# Side-chain substitutions in a minibinder against a bacterial NUDIX hydrolase

The starting design was a 68-residue minibinder that laid two helices against a bacterial NUDIX hydrolase.

Target sequence: MSEVPPWFFRQAGVIPVRARGDDMEVALITSSGGKRWVIPKGVIDPGESARETAARETLEEAGVSGRLSPEPIGRYSYRKWGGTCEVDVFLLLVDDELATWMESGIRERRWLSPEAAARLVREPALKQLIAETRLDSV

Starting binder sequence: HLTPEEIERMFRERLRKVIRFVDRVFDDLVAAGVDEGRAQEIADELMADLYIALSAERDKQLDEAEGQ

Computed backbone of the complex, before any changes:
């Protein structure tokens, strides 16, 4: 019983990563309401590719940019708007991190070990994607 | 005078703000102790109602632009 247009249910998002010595870190952001930890993501606008949406949303929501994987590394789903949203997930090797960005007034950004990040997100498939993320996957 | 392209851009910008607002309502309901399933139903209904209102305003603006 979805009451929004069908294109709301296709989304794109990003797991941002950086090297930290011999280890890797993943960035998460808070949800719009500030209560949950999520990856940057958004609805794929008509006329945009999933990859273009992923890059734009990540810069806007998390203030990072860099080398984005050419294809999604996986997909996860979650319930919203009376239906199932499907998120194509890209990997981003971060080159640039802004101290202030478009949504920095309403979102926090946190760099975490993959294990800690996987514990904070809610969706089982997203937990697995984060846990399987490697720097050489970009 | 707004072009149809400008009207569509404004609509998408407002829609993103509405989505963020509805997400905040959901989070606040859950934090206040509302059952998560019930909070989701409330948020989904709110989103649908706001989308209808935004779409009606967008359609009105497009009709005005075409009537020139």
């Amino acid at each position: 019983m979805s009451e929004v247009p069908p294109w709301f249910f296709r989304q794109a998002g990003v797991i941002p990563v950086r090297a930290r010595g011999d280890d890797m870190e993943v960035a998460l952001i808070t949800s719009s309401g500030g209560k949950r930890w999520v990856i940057p993501k958004g609805v794929i606008d008509p006329g945009e590719s999933a990859r273009e949406t992923a890059a734009r949303e990540t810069l806007e929501e998390a203030g990072v940019s860099g080398r984005l994987s050419p294809e999604p590394i996986g997909r996860y789903s979650y319930r919203k708007w009376g239906g199932t949203c499907e998120v194509d997930v890209f990997l981003l090797l971060v080159d640039d991190e802004l101290a202030t960005w478009m949504e920095s007034g309403i979102r926090e950004r946190r760099w975490l070990s993959p294990e800690a990040a996987a514990r904070l997100v809610r969706e089982p498939a997203l937990k697995q994607l984060i846990a399987e993320t490697r720097l050489d996957s970009v | 005078h707004l072009t149809p392209e400008e009207i569509e851009r404004m609509f998408r910008e407002r829609l993103r703000k509405v989505i963020r607002f509805v997400d905040r309502v959901f989070d606040d309901l859950v934090a206040a102790g509302v059952d998560e399933g019930r909070a989701q139903e409330i948020a989904d209904e709110l989103m649908a109602d706001l989308y209808i209102a935004l779409s009606a305003e967008r359609d009105k603006q497009l009709d005005e632009a075409e009537g020139q």

All structures and outcomes described here were computed, not measured.

The binder's Leu15, Ile19, Met47 and Tyr51 covered a nonpolar patch formed by the target's Pro5, Trp7, Phe8 and Trp81. Along the first helix, Arg16, Arg20, Asp23 and Asp27 formed salt bridges with target Asp45, Glu103, Lys80 and Arg36, respectively. On the second, Asp44 hydrogen-bonded to the backbone of target Trp81 and Gly82, and Glu36 paired with target Arg122.

Each mutant was made from, and compared with, the best design so far, called the template. Substitutions always refer to the binder.

## 1. Arg16→Ala, Asp27→Glu and Glu36→Phe

This mutant was predicted to bind worse and was set aside. It could not be placed reliably on the target. The original residues had made salt bridges with target Asp45, Arg36 and Arg122, respectively. Alanine and phenylalanine cannot form such pairs, a plausible cost, but the effects of the substitutions could not be separated.

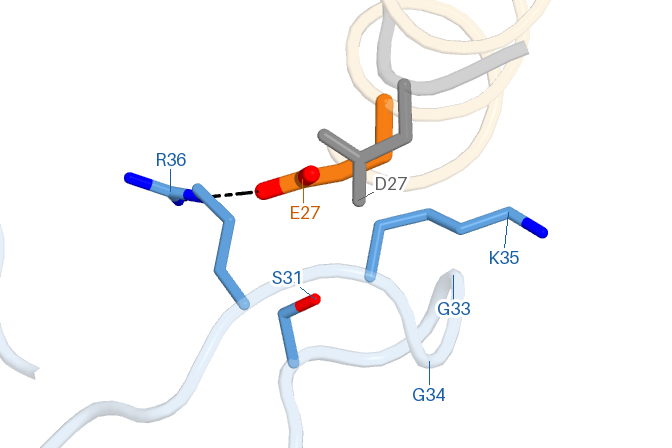
Asp27→Glu near target Ser31, Gly33, Gly34, Lys35 and Arg36, with the old side chain gray, the new one orange and target residues blue. Each close-up shows one of several predicted models, with close polar atoms joined by dashes; the text counts only contacts that most of the models share.

## 2. Ile19→Phe

Computed binding went up, and the mutant became the template. From the first helix, isoleucine had rested against target Trp81. Phenylalanine kept that contact and also reached target Phe8 and Val43, suggesting that its ring covered more of the nonpolar patch.

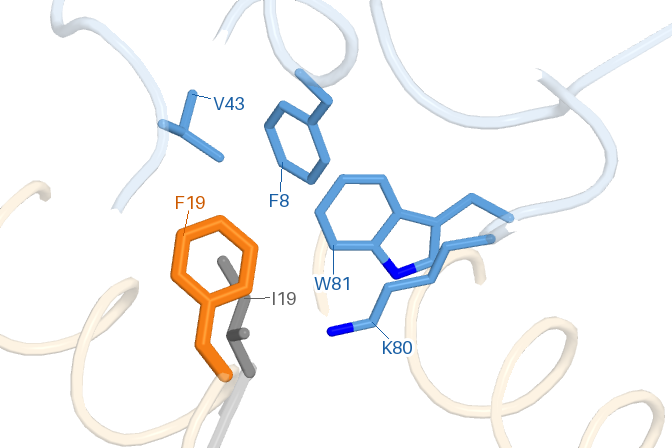
Ile19→Phe with target Phe8, Val43, Lys80 and Trp81.

## 3. Asp27→Glu

On its own, this substitution was favored by the calculation and carried forward. Glutamate retained aspartate's hydrogen bonds to target Ser31 and the Gly33 backbone, but gave up the contact with Lys35 and the salt bridge with Arg36. The longer side chain may have met this loop at a better angle, although the contacts themselves did not explain the gain.

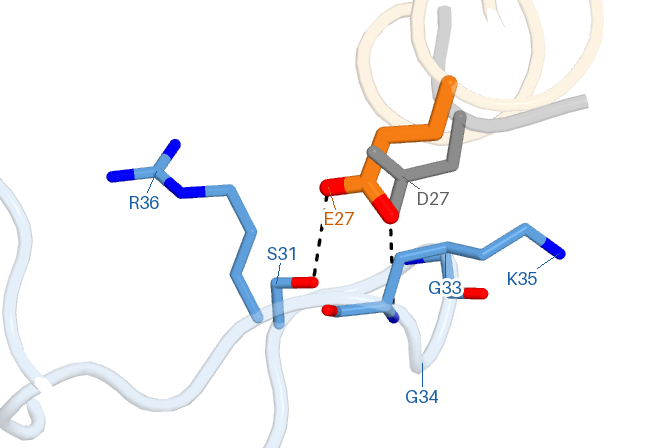
Asp27→Glu beside target Ser31, Gly33, Gly34, Lys35 and Arg36.

## 4. Leu15→Ala

The mutant was predicted to bind far worse and was discarded. Leucine had lain against target Trp7 and Phe8, and with alanine no dependable binding arrangement emerged. A lone methyl group was probably too small to fill the space beside those rings.

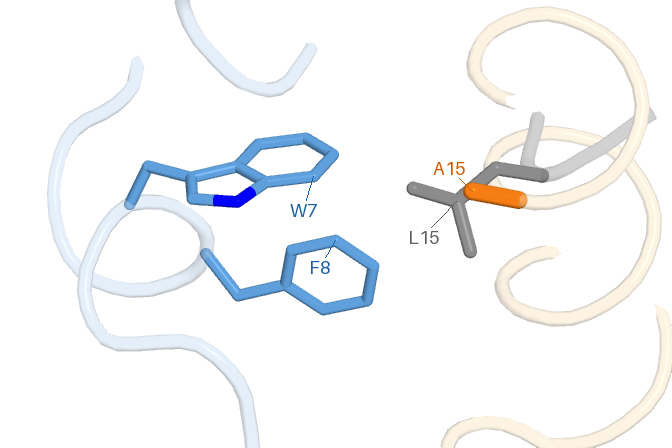
Leu15→Ala next to target Trp7 and Phe8.

## 5. Leu15→Gln

Computed binding fell sharply, so leucine stayed. The binder's position on the target was again uncertain. Glutamine is close to leucine in size, but its amide needs hydrogen-bond partners, which the ring faces of target Trp7 and Phe8 would supply poorly.

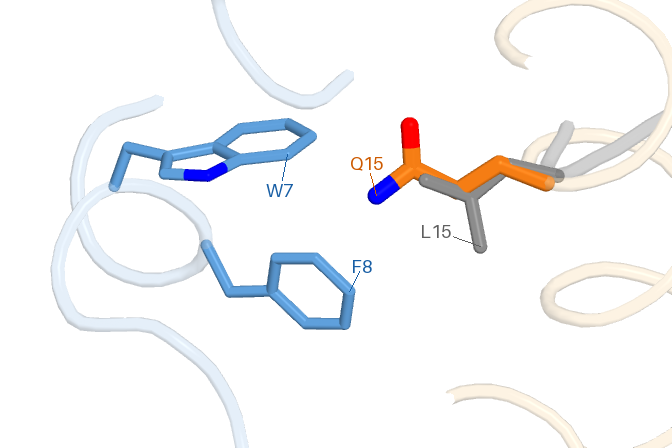
Leu15→Gln, laid onto the earlier design's pose, with target Trp7 and Phe8.

## 6. Arg24→Gln

The calculation disfavored this substitution, and the template was unchanged. Arginine had leaned on target Gly33, whereas the shorter glutamine only grazed Ser32 and Gly33. Binder Glu27 gained a salt bridge with target Arg36, but that apparently did not make up for the loss of arginine's reach or charge.

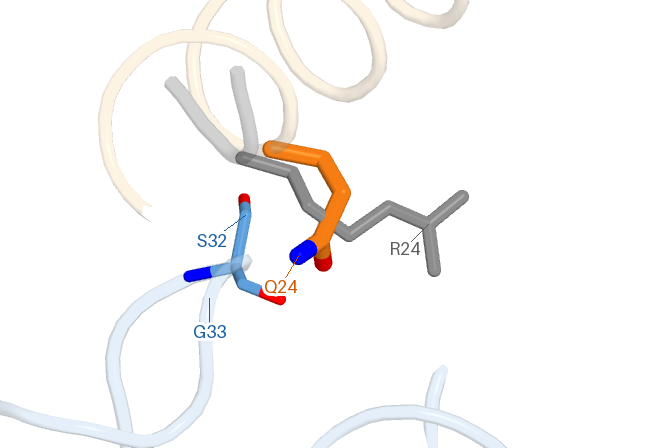
Arg24→Gln near target Ser32 and Gly33.

## 7. Arg12→Leu

This mutant was predicted to bind better and replaced the template. Arginine, in the first helix, had both touched target Asp45 and formed a salt bridge with it; leucine kept only the contact. Since binder Arg16 could also pair with Asp45, the charge may have been redundant, and a compact nonpolar group may have better suited the edge of the aromatic patch.

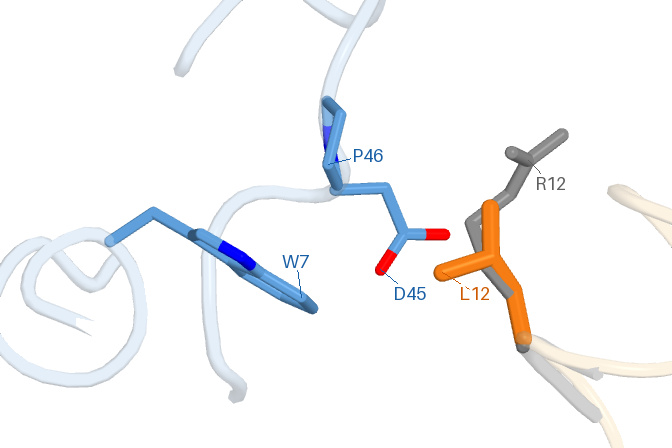
Arg12→Leu with target Trp7, Asp45 and Pro46.

## 8. Met47→Ile

Computed binding went down, and methionine was retained. It had extended from the second helix to both Phe8 and Trp81 of the target, while isoleucine reached only Trp81. Both side chains are nonpolar, so the likely difference was shape: isoleucine is shorter and branches close to the backbone.

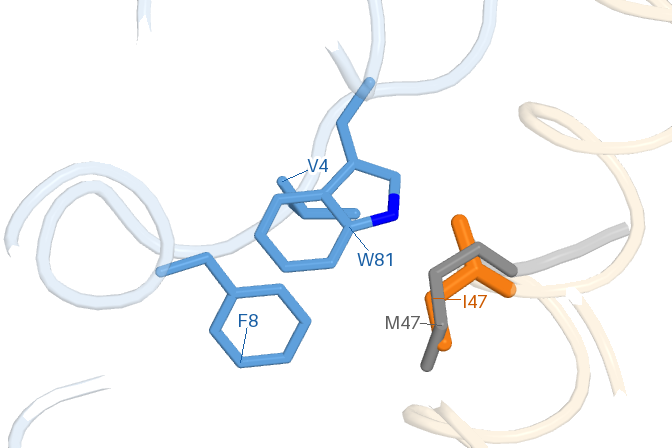
Met47→Ile with target Val4, Phe8 and Trp81.

## 9. Glu27→Asn, Glu36→Gln and Ala48→Pro

The combination was strongly disfavored and was dropped. No trustworthy complex was obtained. In the template, Glu27 had hydrogen-bonded to target Ser31 and the backbone from Gly33 to Lys35, Glu36 had paired with target Arg122, and Ala48 had brushed target Ser2 and Val4. The amides removed negative charges, and proline tends to break a helix, so any of these changes could have contributed.

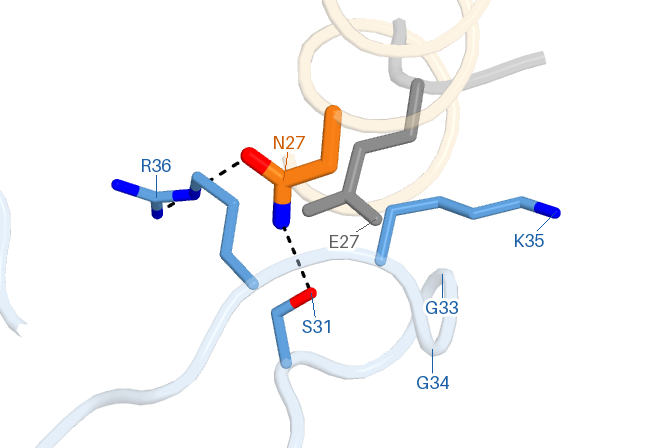
Glu27→Asn beside target Ser31, Gly33, Gly34, Lys35 and Arg36.

## 10. Leu15→Phe

Predicted binding was much worse, and the mutant was not kept. Leucine's fit against target Trp7 and Phe8 gave way to an uncertain placement of the whole binder. Phenylalanine was probably too bulky here, especially with binder Phe19 one turn away. With alanine and glutamine, it suggested that this site was sensitive to both size and polarity.

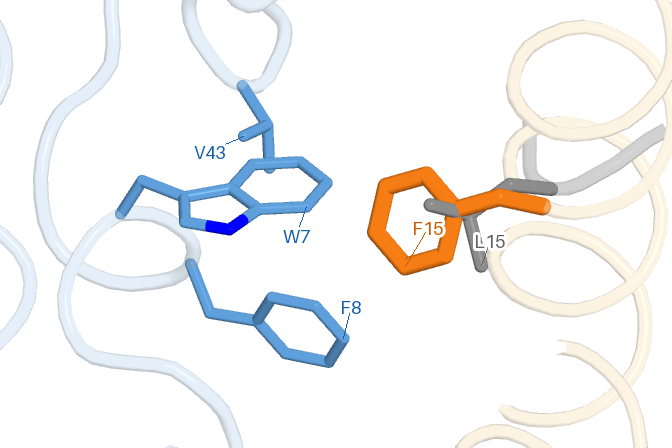
Leu15→Phe with target Trp7, Phe8 and Val43.

## 11. Ala48→Gln

This mutant was predicted to bind worse, so alanine remained. Alanine had only skimmed target Ser2 and Val4, while glutamine pressed against Glu3. Elsewhere, binder Leu12 gained contact with target Trp7, but binder Arg16 lost a salt bridge with target Glu60. The larger side chain may have nudged the binder away from its preferred position.

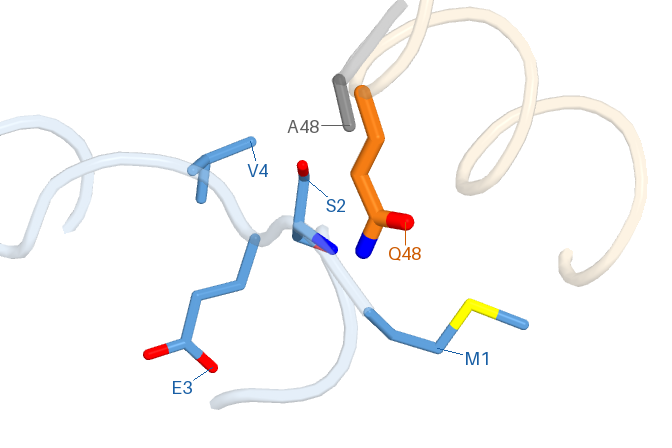
Ala48→Gln near target Met1, Ser2, Glu3 and Val4.

## 12. Leu15→Val, Phe19→Ile and Arg58→Lys

Together these substitutions raised computed binding, and all were carried forward. Val15 touched target Phe8 but no longer Trp7, which binder Leu12 and Tyr51 now contacted. The restored Ile19 held target Phe8 and Trp81 but not Val43. Neither residue at position 58 made a lasting target contact.

Salt bridges from binder Arg16 to target Glu60 and from binder Asp28 to target Lys35 disappeared. The smaller nonpolar pair may have let the helices settle differently over the aromatic patch, but no single substitution could be credited.

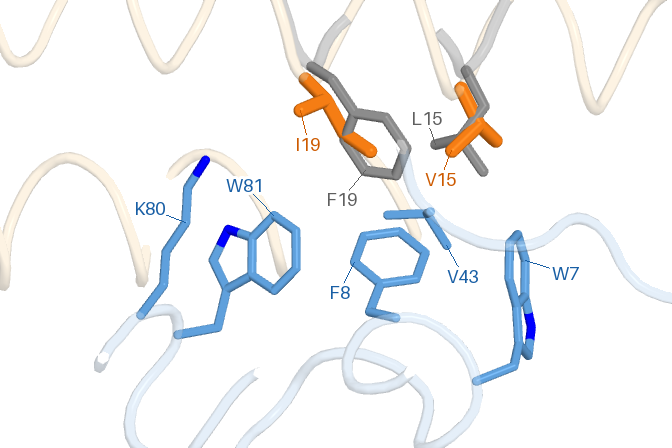
Phe19→Ile and Leu15→Val with target Trp7, Phe8, Val43, Lys80 and Trp81.

## 13. Ala31→Asp and Ala48→Gly

Computed binding was about the same, and the template stood. Asp31 met target Lys35 more closely than alanine had, while Gly48 traded alanine's contact with target Glu3 for glancing ones with Ser2, Glu3 and Val4. Binder Ile52 picked up Glu3, and binder Tyr51 lost target Trp7. These shifts may have cancelled, or each may have mattered little.

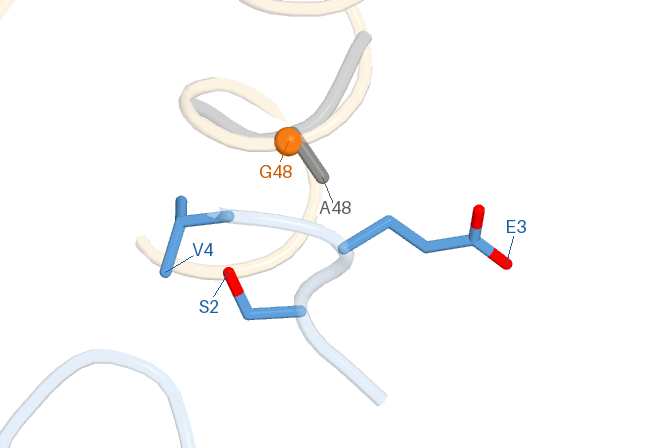
Ala48→Gly near target Ser2, Glu3 and Val4.

## 14. Arg24→Leu

The calculation disfavored leucine, and arginine was kept. Arginine had lightly touched target Ser32, Gly33 and Ile106; leucine just reached Ser32. Binder Ala48 gained contact with target Ser2, but binder Glu27 lost both its contact and its backbone hydrogen bond with target Lys35. As with glutamine, a shorter, uncharged residue seemed less able to support the fit along this loop.

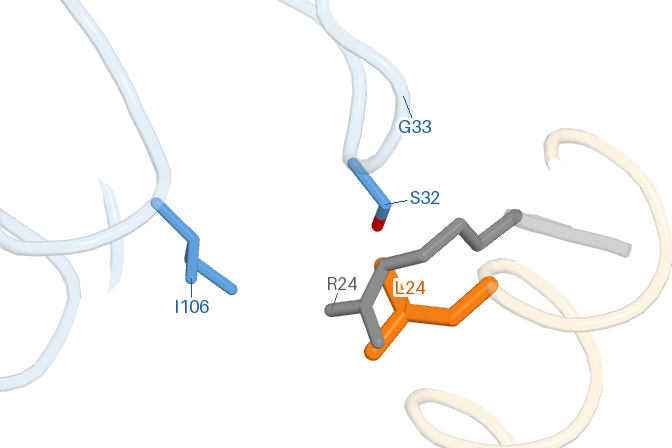
Arg24→Leu near target Ser32, Gly33 and Ile106.

## 15. Asp23→Glu and Glu27→Lys

This pair was predicted to bind far worse and was rejected. Glu23 preserved the salt bridge with target Lys80 and added a contact with Ser32. Lys27 still touched target Gly33 but made none of glutamate's hydrogen bonds to the loop. Binder Arg20 gained salt bridges with target Glu57, Glu60 and Glu61, while binder Leu12 and Glu36 lost target Asp45 and Arg122, respectively, suggesting a shifted binder.

Lysine cannot accept hydrogen bonds and would bring positive charge near target Lys35 and Arg36. It was the likelier cause, though it was not tested alone.

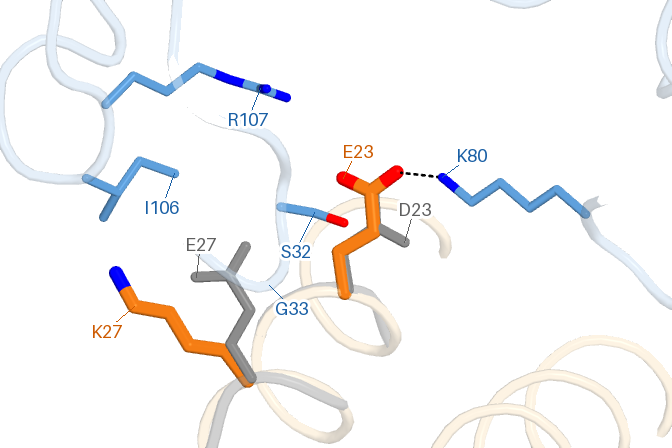
Glu27→Lys and Asp23→Glu, with the old binder laid onto the new pose, near target Ser32, Gly33, Lys80, Ile106 and Arg107.

## 16. Ile19→Val, Glu27→Leu and Ala48→Gly

Computed binding dropped steeply, leaving the template in place. The mutant had no well-defined position on the target. Leucine could not reproduce Glu27's hydrogen bonds to target Ser31, Gly33 and Lys35, and valine offered less surface than Ile19 had to target Phe8 and Trp81. Gly48, which removed the methyl group facing target Glu3, had been tolerated in mutant 13, making the other substitutions the stronger suspects.

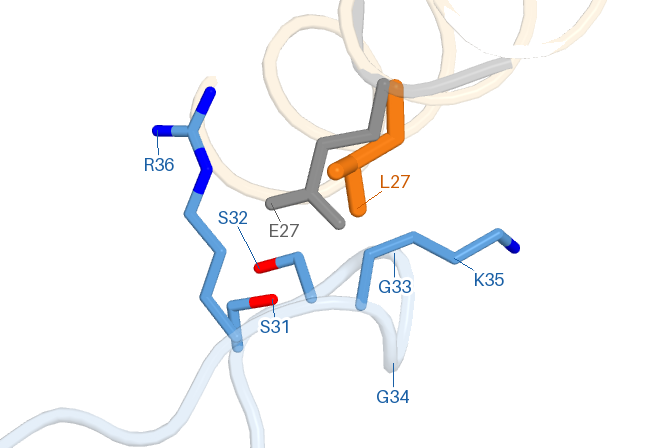
Glu27→Leu, laid onto the earlier design's pose, with target Ser31, Ser32, Gly33, Gly34, Lys35 and Arg36.

## 17. Asp23→Trp and Phe26→Leu

The calculation strongly disfavored this mutant, which was abandoned. Its placement could not be determined reliably. Tryptophan put a large, neutral ring where Asp23 had paired with target Lys80. Phe26 had no persistent target contact, but replacing it may have disturbed the binder's own packing, so the loss could not be assigned to tryptophan alone.

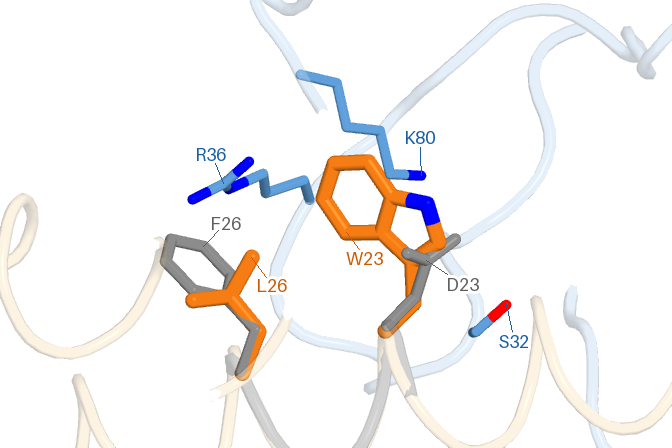
Asp23→Trp and Phe26→Leu, laid onto the earlier design's pose, with target Ser32, Arg36 and Lys80.

## 18. Val18→Ala and Val22→Ser

The mutant was predicted to bind better and became the template. Neither of these first-helix positions made steady contact with the target, before or after. Binder Asp44 lost its hydrogen bond to the backbone of target Gly82, so the contacts offered no explanation. Smaller side chains may have altered how the binder's helices sat together.

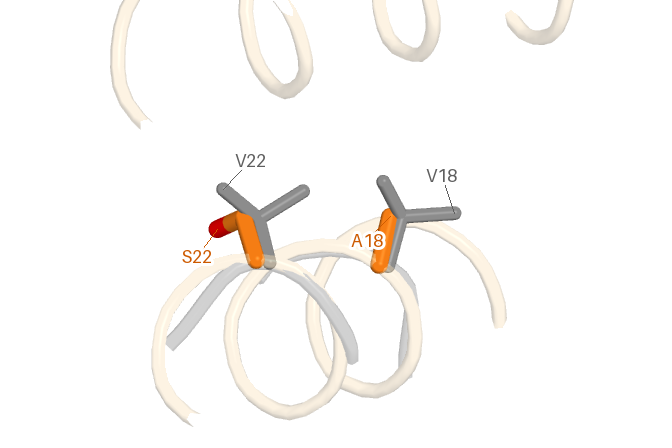
Val18→Ala and Val22→Ser, with no target residue close enough to be drawn.

## 19. Ala31→Asp

Computed binding was essentially unchanged, and the substitution was not adopted. Alanine had only grazed target Lys35, whereas aspartate lay against it and formed a salt bridge. At the rim of an interface, such a pair may gain little over the interactions each charge already makes with water.

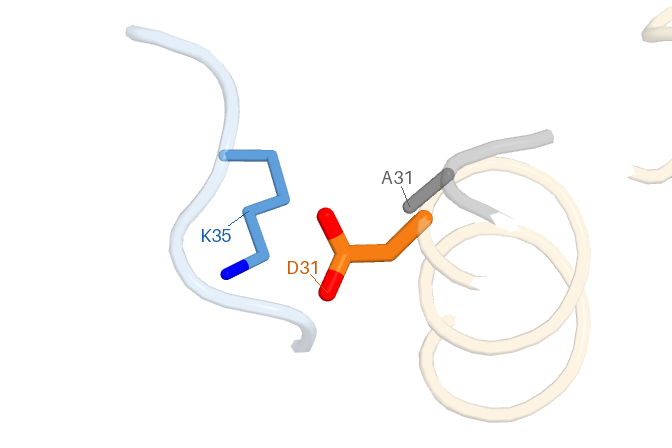
Ala31→Asp beside target Lys35.

## The final design and the target's preferences

Mutant 18 was the best design overall. It was predicted to bind far better than the starting design, and its interface was modelled with confidence. It carried Arg12→Leu, Leu15→Val, Val18→Ala, Val22→Ser, Asp27→Glu and Arg58→Lys; position 19 had returned to isoleucine.

Final binder sequence: HLTPEEIERMFLERVRKAIRFSDRVFEDLVAAGVDEGRAQEIADELMADLYIALSAEKDKQLDEAEGQ

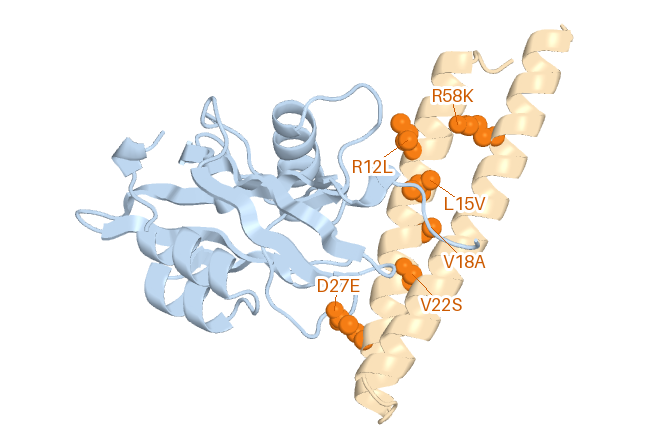
The whole final complex, with the target pale blue, the binder pale orange and the side chains that differ from the start as orange spheres.

The predictions favored closely fitted nonpolar side chains over the target's Trp7, Phe8 and Trp81, supplied by binder Leu12, Val15, Ile19, Met47 and Tyr51. Position 15 suited a medium-sized aliphatic residue, leucine or valine, and not alanine, glutamine or phenylalanine. Position 19 accepted phenylalanine alongside Leu15 or isoleucine alongside Val15. Position 47 appeared to need methionine's reach, and position 48 was better left small.

Around this patch, the calculation favored glutamate at binder position 27, hydrogen-bonded to the target loop from Ser31 to Lys35, and arginine at position 24. Every mutant that removed the acid at 23 or 27 was strongly disfavored, though each carried other substitutions. The best model also kept binder Arg16, Arg20 and Asp23 paired with target Asp45, Glu103 and Lys80, and binder Asp44 bonded to the target's Trp81 backbone, although none was tested alone. An added salt bridge did not by itself ensure better computed binding: the predictions favored preserving the fit over the aromatic patch and the hydrogen bonds to the loop.